Side-chain swaps in a minibinder against YesS

The surface covered by the binder was a patch of strands and neighbouring loops, where aromatic and aliphatic side chains lay alongside an asparagine and several arginines. It belonged to the HTH-type transcriptional regulator YesS from Microbacterium, and the sequence used may represent only one domain of that protein.

Target sequence: MENWATYANPARVFADLTIACLGAGEYRGSHEGFRGRQLRSHAAVVISEGSGWYSSPLTGDVRVESPALIWLFPGVAHGYGPHRTGWTEHWILFSGVATRALDELGAWRRAAPVAQLGRIPDSLPTTFERLRAALADGSSIGALRPSAESYAWIAELATMVMPDSAPDLIDAFMRGASRQVSMETRAHELGMSVAQLRTATVAATGLTPLQLLIEARLARAQSLLVETDLEVSVIAQQVGFDDPSYFSRQFTQRLGSPPSQFRREQRRMPTPTDGHE

Starting minibinder, 65 residues: MDLDKMTLKELADLEVKSYKKAEKGEKSEPSYQDVIDHLFSKGDKDSAILAYHLEFMPGTSIFLR

Modelled complex:
Amino acid sequence: MENWATYANPARVFADLTIACLGAGEYRGSHEGFRGRQLRSHAAVVISEGSGWYSSPLTGDVRVESPALIWLFPGVAHGYGPHRTGWTEHWILFSGVATRALDELGAWRRAAPVAQLGRIPDSLPTTFERLRAALADGSSIGALRPSAESYAWIAELATMVMPDSAPDLIDAFMRGASRQVSMETRAHELGMSVAQLRTATVAATGLTPLQLLIEARLARAQSLLVETDLEVSVIAQQVGFDDPSYFSRQFTQRLGSPPSQFRREQRRMPTPTDGHE
Amino acid sequence: MDLDKMTLKELADLEVKSYKKAEKGEKSEPSYQDVIDHLFSKGDKDSAILAYHLEFMPGTSIFLR
Repeated sequence: MENWATYANPARVFADLTIACLGAGEYRGSHEGFRGRQLRSHAAVVISEGSGWYSSPLTGDVRVESPALIWLFPGVAHGYGPHRTGWTEHWILFSGVATRALDELGAWRRAAPVAQLGRIPDSLPTTFERLRAALADGSSIGALRPSAESYAWIAELATMVMPDSAPDLIDAFMRGASRQVSMETRAHELGMSVAQLRTATVAATGLTPLQLLIEARLARAQSLLVETDLEVSVIAQQVGFDDPSYFSRQFTQRLGSPPSQFRREQRRMPTPTDGHE
Repeated sequence: MDLDKMTLKELADLEVKSYKKAEKGEKSEPSYQDVIDHLFSKGDKDSAILAYHLEFMPGTSIFLR
């Protein structure tokens, strides 16, 4: 396999209406990895051979054994890398409004961004061959193919990882984070008492249910700050905070800067434009 | 240092140098993240492509040979 990487800046219409493919690549080898990285986009990284590690503030260090999938989220700090024996990775970078629908539908589990694949997808070689060829076409209409291929690939990966819709407790709890309901209501919907919920979340994550709720809301806020022009107060409400001032304090305490400053630092670039417009 | 007057190759080379310092625990001005942020801010296609590359694969140059 030849190592390759191709990046694109597709027309804004793809980000506004569907999936924009921002790049793809394949790499076999070893490298030092990286920690504490933040992206402006989503990524899907399939590890087809070898082993390594993944790290984030939520998960801590997690072992990655092929075949595996790593989901990356805009604005959320992470790191990963191969062990010294190396690995083979196949990745896409993507963005767009459809990612919010995919998040709502449970295409990925933010509490468990590393998923084990039962097998290498049969379509992997053909998918990446098509992505590589399609990304070589710089025309405006040519960006349609990488968008379609990326969306199909994301859908395939999501259905492989979660063929049954029986999510684990932590994922179910985090998926409901934006709802403004009591902890008693959340626990009841999950079939347990608040005390049982606390025991389970501390055992699984080291965080109390309230701490985990705040972390889930802030993670979604980081993505919305990067991907939208919504006002900070609107974002606070959408991710489940009643009080925008409380949201801003929690965000600053956990992320080191206020939401508006975080947005400015992550989005100094104007929205990309298509050279054919 | 005036980032606005630098070419994309110069910015990529500066990001690589700044990233290598960061790997050693050394500070630099600008930091490699400052260079990436600048590239995103320029608003043109080629700057954005370079920025996505450097963000995803910091300390590597897309301008080879």

All structures were computed, and each outcome reflects a prediction about the interface rather than a measured affinity.

Helix 3 of the starting binder supplied most of the contacts. Its A48 lay against target N9, I49 against target Y7 and A8, and Y52 against target L22, while H53 hydrogen-bonded to target Y7. Further along, E55 met target L39 and R40, and F56 sat among target R37, L39, W91 and L93. From binder helix 2, D37 formed salt bridges with target R40 and R268, and F40 rested on target R40. Every swap below was made in the binder, starting from the best design up to that point, called the current lead.

1. The swap K45H changed a helix 3 lysine that only grazed target N9 and G138. Predicted affinity improved, and this design became the current lead. The histidine still only brushed target N9, so the contacts did not explain the gain.

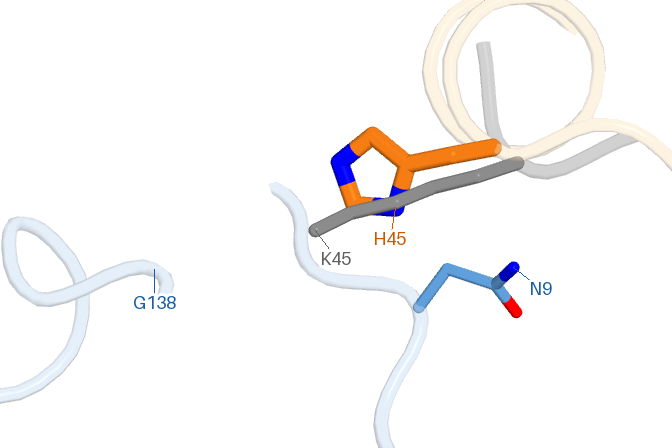
K45H near target N9 and G138, with the old side chain in gray, the new one in orange and target residues in blue. These views use one predicted model apiece and draw its polar contacts as dashes; the text goes by what most predictions agree on, which may be fewer bonds.

2. E55V and F56Q changed neighbours in helix 3. E55 had lain against target L39 and R40 and hydrogen-bonded to the R40 backbone. F56 had nestled among target R37, L39, W91 and L93, with its own backbone bonded to R37. The modelled interaction suffered badly, and the lead stood. The variant could not be placed reliably on the target. Losing both a hydrogen-bonding carboxylate and a large nonpolar ring was a plausible cause, though their effects could not be separated.

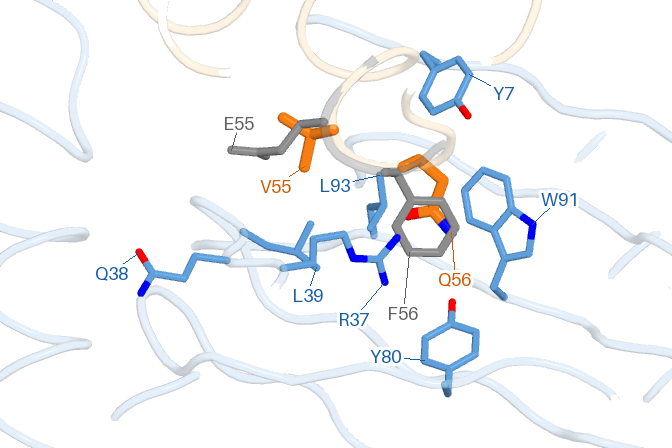
E55V and F56Q laid onto the earlier design's pose, with target Y7, R37, L39, W91 and L93.

3. E23K altered a helix 1 glutamate at the edge of contact with target E32, and F56L replaced the ring lying among target R37, L39, W91 and L93. The pair was predicted to be strongly destabilizing for binding and was dropped. K23 formed a salt bridge with target E32. L56 kept the backbone hydrogen bond and touched target Y7, W91 and L93, but no longer pressed against R37 or L39. Leucine probably filled this pocket less completely, although E23K may have shared the blame.

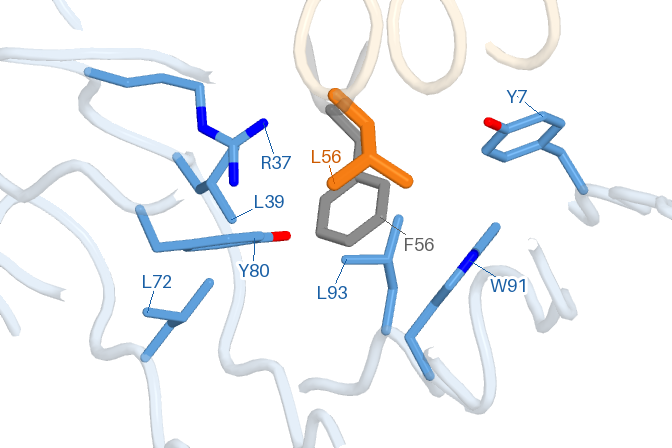
F56L among target Y7, R37, L39, W91 and L93.

4. M57E and F63S both fell in loop positions. M57 had made only glancing contact with target Y7, F34 and R37, and F63 had no lasting partner on the target. Computed affinity rose, and both swaps entered the current lead. E57 hydrogen-bonded to target Y7, while S63 remained without steady contact. Binder H45 gained a hydrogen bond to the backbone of target N9. Around target Y7, binder F56 gained contact, Y52 lost contact and H53 gave up its hydrogen bond. A carboxylate is a good partner for a tyrosine hydroxyl, which made M57E the likelier contributor, but neither swap was tested alone.

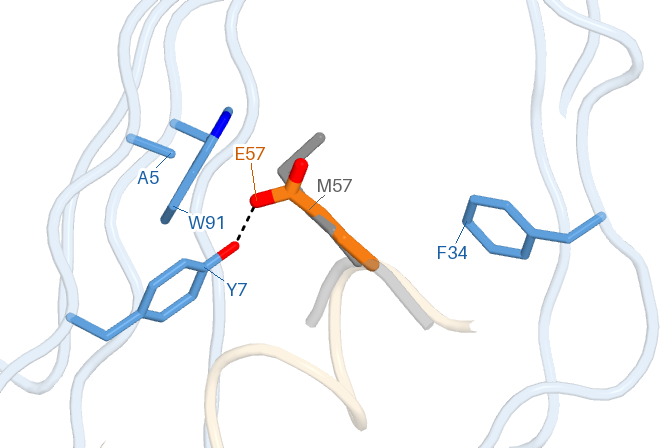
M57E beside target A5, Y7, F34 and W91.

5. S41W put a tryptophan in helix 2, where serine had scarcely reached target R268. The predicted interaction was essentially unaffected, and the lead kept its serine. The indole lay against target M269 and P270. These contacts at the rim of the site may have been too exposed to add much.

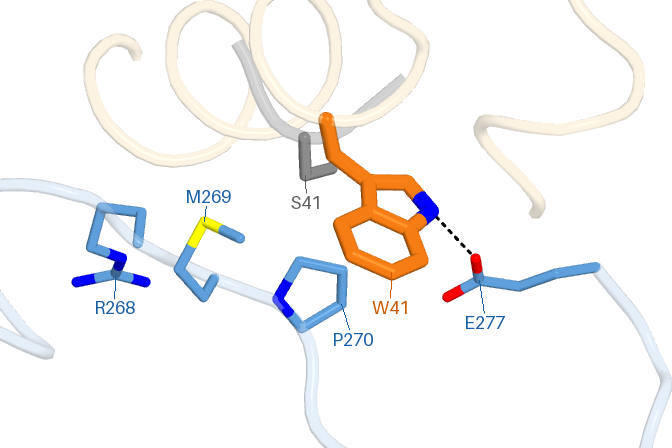
S41W with target R268, M269, P270 and E277.

6. F56I replaced the helix 3 ring that by now touched target Y7 as well as R37, L39, W91 and L93. The computed verdict was a severe destabilization of binding, and the swap was discarded. No dependable arrangement of the complex emerged. Because this swap came alone, it suggested that hydrophobicity was not enough here: a short, beta-branched side chain probably could not match the reach and flat face of phenylalanine.

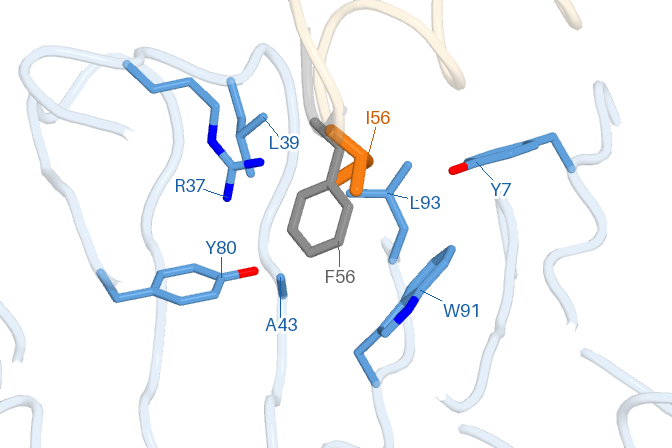
F56I with target Y7, R37, L39, W91 and L93.

7. I49Y and Y52T came together in helix 3, where I49 had covered target Y7, A8 and N9, and Y52 had leaned on target L22. Predicted affinity was heavily compromised, so the lead was unchanged. The binder's placement was too uncertain to assign contacts. Tyrosine may have been too bulky at position 49, threonine too short to reach target L22, or both.

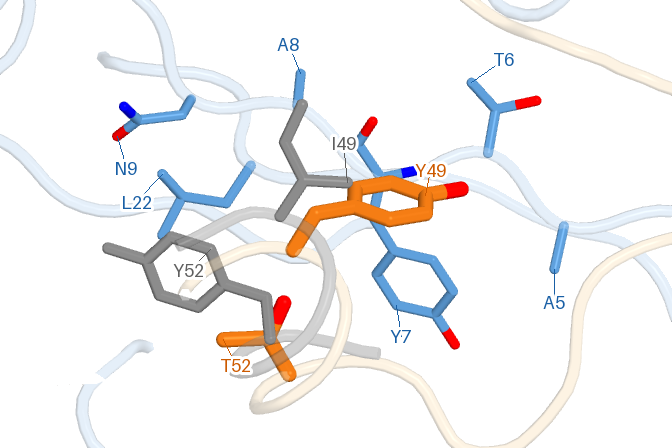
I49Y and Y52T laid onto the earlier design's pose, near target Y7, A8, N9 and L22.

8. Y52M exchanged the ring resting on target L22, and E55R exchanged the glutamate that met target L39 and R40. The interaction was predicted to suffer greatly, and neither swap was kept. The model settled on no trustworthy pose. An arginine facing target R40 would be expected to repel it, although loss of the tyrosine could also have mattered.

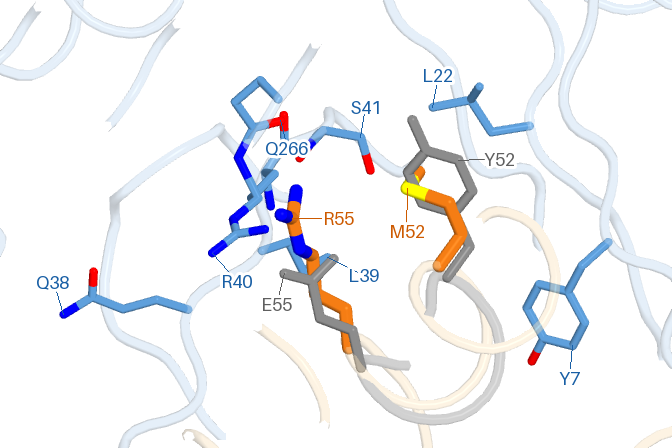
Y52M and E55R laid onto the earlier design's pose, with target L22, Q38, L39 and R40.

9. F56E placed a glutamate where the ring had contacted target Y7, R37, L39, W91 and L93. The change was computed to be highly destabilizing for binding, and the lead held. The variant had no well-defined position on the target. Despite the nearby target R37, the pocket was largely nonpolar, and burying a charge there was probably costly.

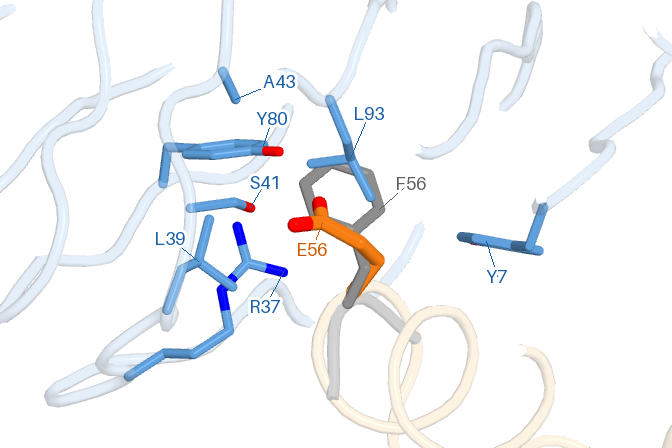
F56E laid onto the earlier design's pose, among target Y7, R37, L39, Y80 and L93.

10. D37S changed a helix 2 aspartate that, in the current lead, only skimmed target R40 and R268. It came with H53D, at a helix 3 histidine lying against target Y7. Modelled affinity fell, and the pair was set aside. S37 hydrogen-bonded to target R40 and the backbone of target E265, D53 still touched target Y7, and binder E55 gained a salt bridge with target R40. The contacts therefore gave no clear reason for the loss, and added polar bonds did not guarantee a better design.

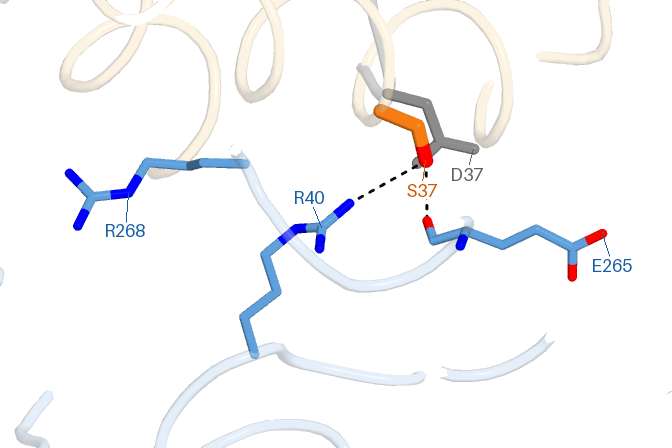
D37S with target R40, E265 and R268.

11. D4H altered a loop residue near the binder's N terminus that had no persistent contact with the target. The computed interaction was about the same, and the swap was not carried forward. Histidine found no steady partner either, presumably because the position lay outside the interface.

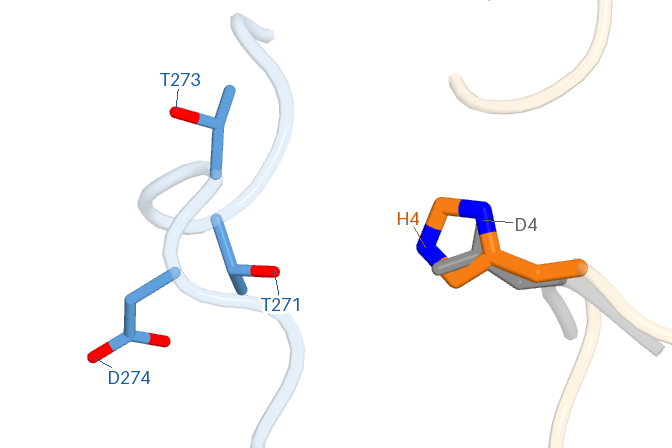
D4H with target T271, T273 and D274.

12. F40D replaced the helix 2 ring resting on target R40 and R268, while I49W replaced the helix 3 isoleucine over target Y7, A8 and N9. The predicted verdict was a large loss of binding, and the lead remained. The complex could not be modelled with confidence. Aspartate offered the arginines an opposite charge but gave up a broad surface for them to lie against, and tryptophan may have crowded the target. Either could have been responsible.

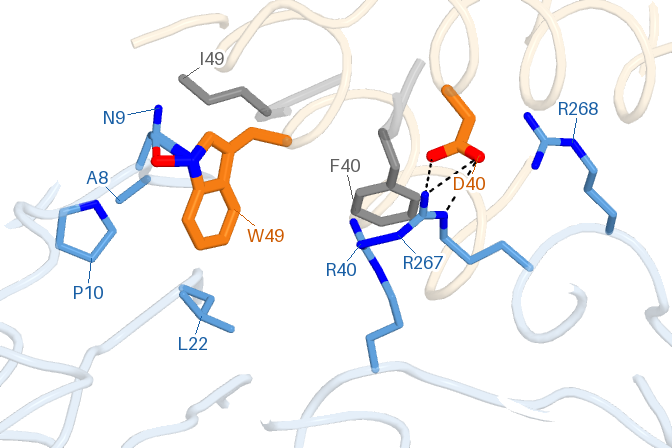
F40D and I49W with target A8, N9, L22, R40 and R268.

13. F40Y added a hydroxyl to that same ring beside target R40 and R268. Expected affinity declined, so phenylalanine stayed. Y40 kept contact with target R40 but lost R268, and the binder shifted, bringing its Y52 against target A8 and N9 with a hydrogen bond to the latter. The hydroxyl perhaps did not fit the original pose, and the new contacts apparently did not compensate.

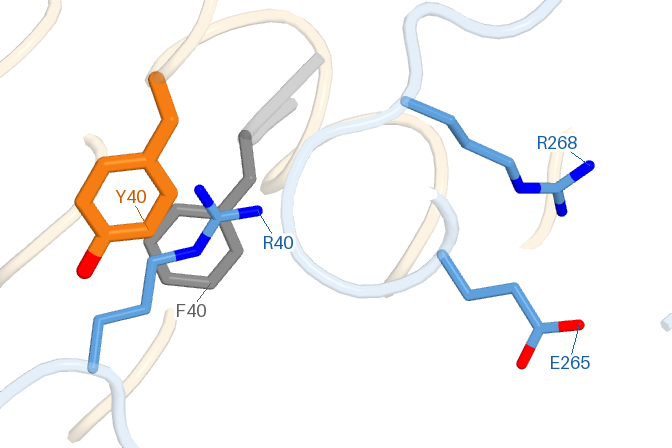
F40Y beside target R40, E265 and R268.

14. A48R and E55D both lay in helix 3. A48 had touched target N9, and E55 had run along target L39 and R40, bonding to the R40 backbone. The predicted interaction suffered severely, and both were dropped. R48 touched and hydrogen-bonded to target N9. D55 made a salt bridge with target R40 but lost the backbone bond and the close fit against L39 and R40. Aspartate may have had a suitable charge with too little reach, although a penalty from the arginine could not be excluded.

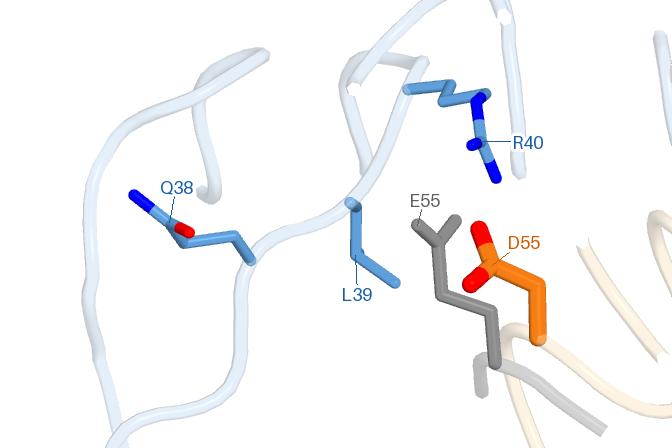
E55D with target Q38, L39 and R40.

15. F56H put an imidazole in place of the phenyl ring among target Y7, R37, L39, W91 and L93. It was predicted to destabilize binding and was not kept, though the loss was milder than in the other designs that changed this position. H56 retained the backbone bond and most of the pocket contacts and hydrogen-bonded to target Y7, but it no longer lay against R37. A flat ring probably preserved part of the fit, while its smaller size and greater polarity suited the pocket less well.

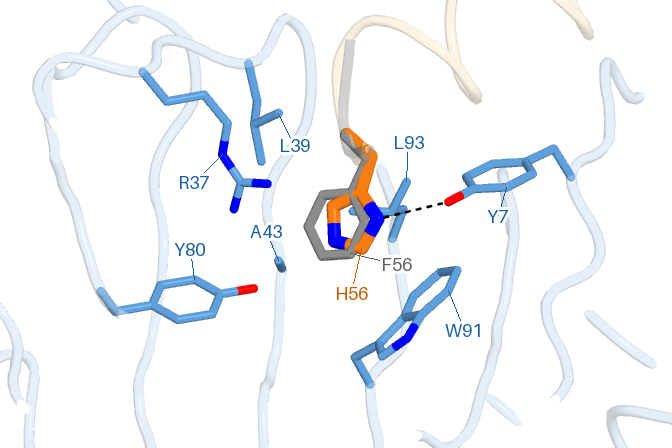
F56H among target Y7, R37, L39, W91 and L93.

16. A48M lengthened the helix 3 side chain that touched target N9. Predicted affinity improved, and this design became the current lead. M48 also lay against target N9, and binder E55 gained a salt bridge with target R40. The flexible, uncharged methionine may have covered the asparagine more fully. The salt bridge was an uncertain explanation, since it had also appeared in design 10.

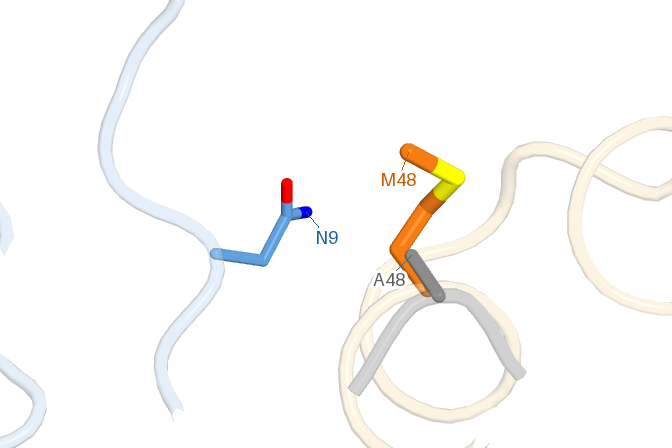
A48M next to target N9.

Design 16 was the best overall, carrying K45H, A48M, M57E and F63S. It was predicted to bind far better than the starting design, and its interface was modelled with confidence.

Final sequence: MDLDKMTLKELADLEVKSYKKAEKGEKSEPSYQDVIDHLFSKGDHDSMILAYHLEFEPGTSISLR

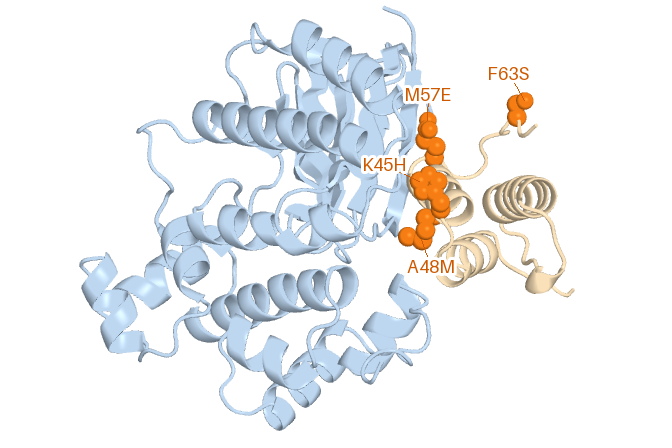
The whole final complex, with the target in pale blue, the binder in pale orange and the side chains that differ from the start as orange spheres.

The predictions favored a binder anchored by helix 3, with phenylalanine at position 56 filling the pocket formed by target Y7, R37, L39, W91 and L93. Histidine there was worse, and isoleucine or glutamate far worse. In helix 2, they preferred phenylalanine to tyrosine at position 40, against target R40, and the final model had binder D37 paired with target R40 and R268.

They also favored keeping a glutamate at binder position 55, long enough to reach the backbone of target R40, a medium-sized nonpolar residue at 49 over target Y7, A8 and N9, and tyrosine at 52 on target L22. That evidence was less direct, because these positions changed only in paired swaps. The predicted gains came around this core, in designs with histidine at 45 and methionine at 48 beside target N9, and with glutamate at 57, introduced together with F63S, bonding to target Y7.

The changes to avoid, on these predictions, were smaller or more polar side chains at binder position 56 and a hydroxyl on the ring at 40, and probably also bulky aromatics at 49 and shorter or positive residues at 55.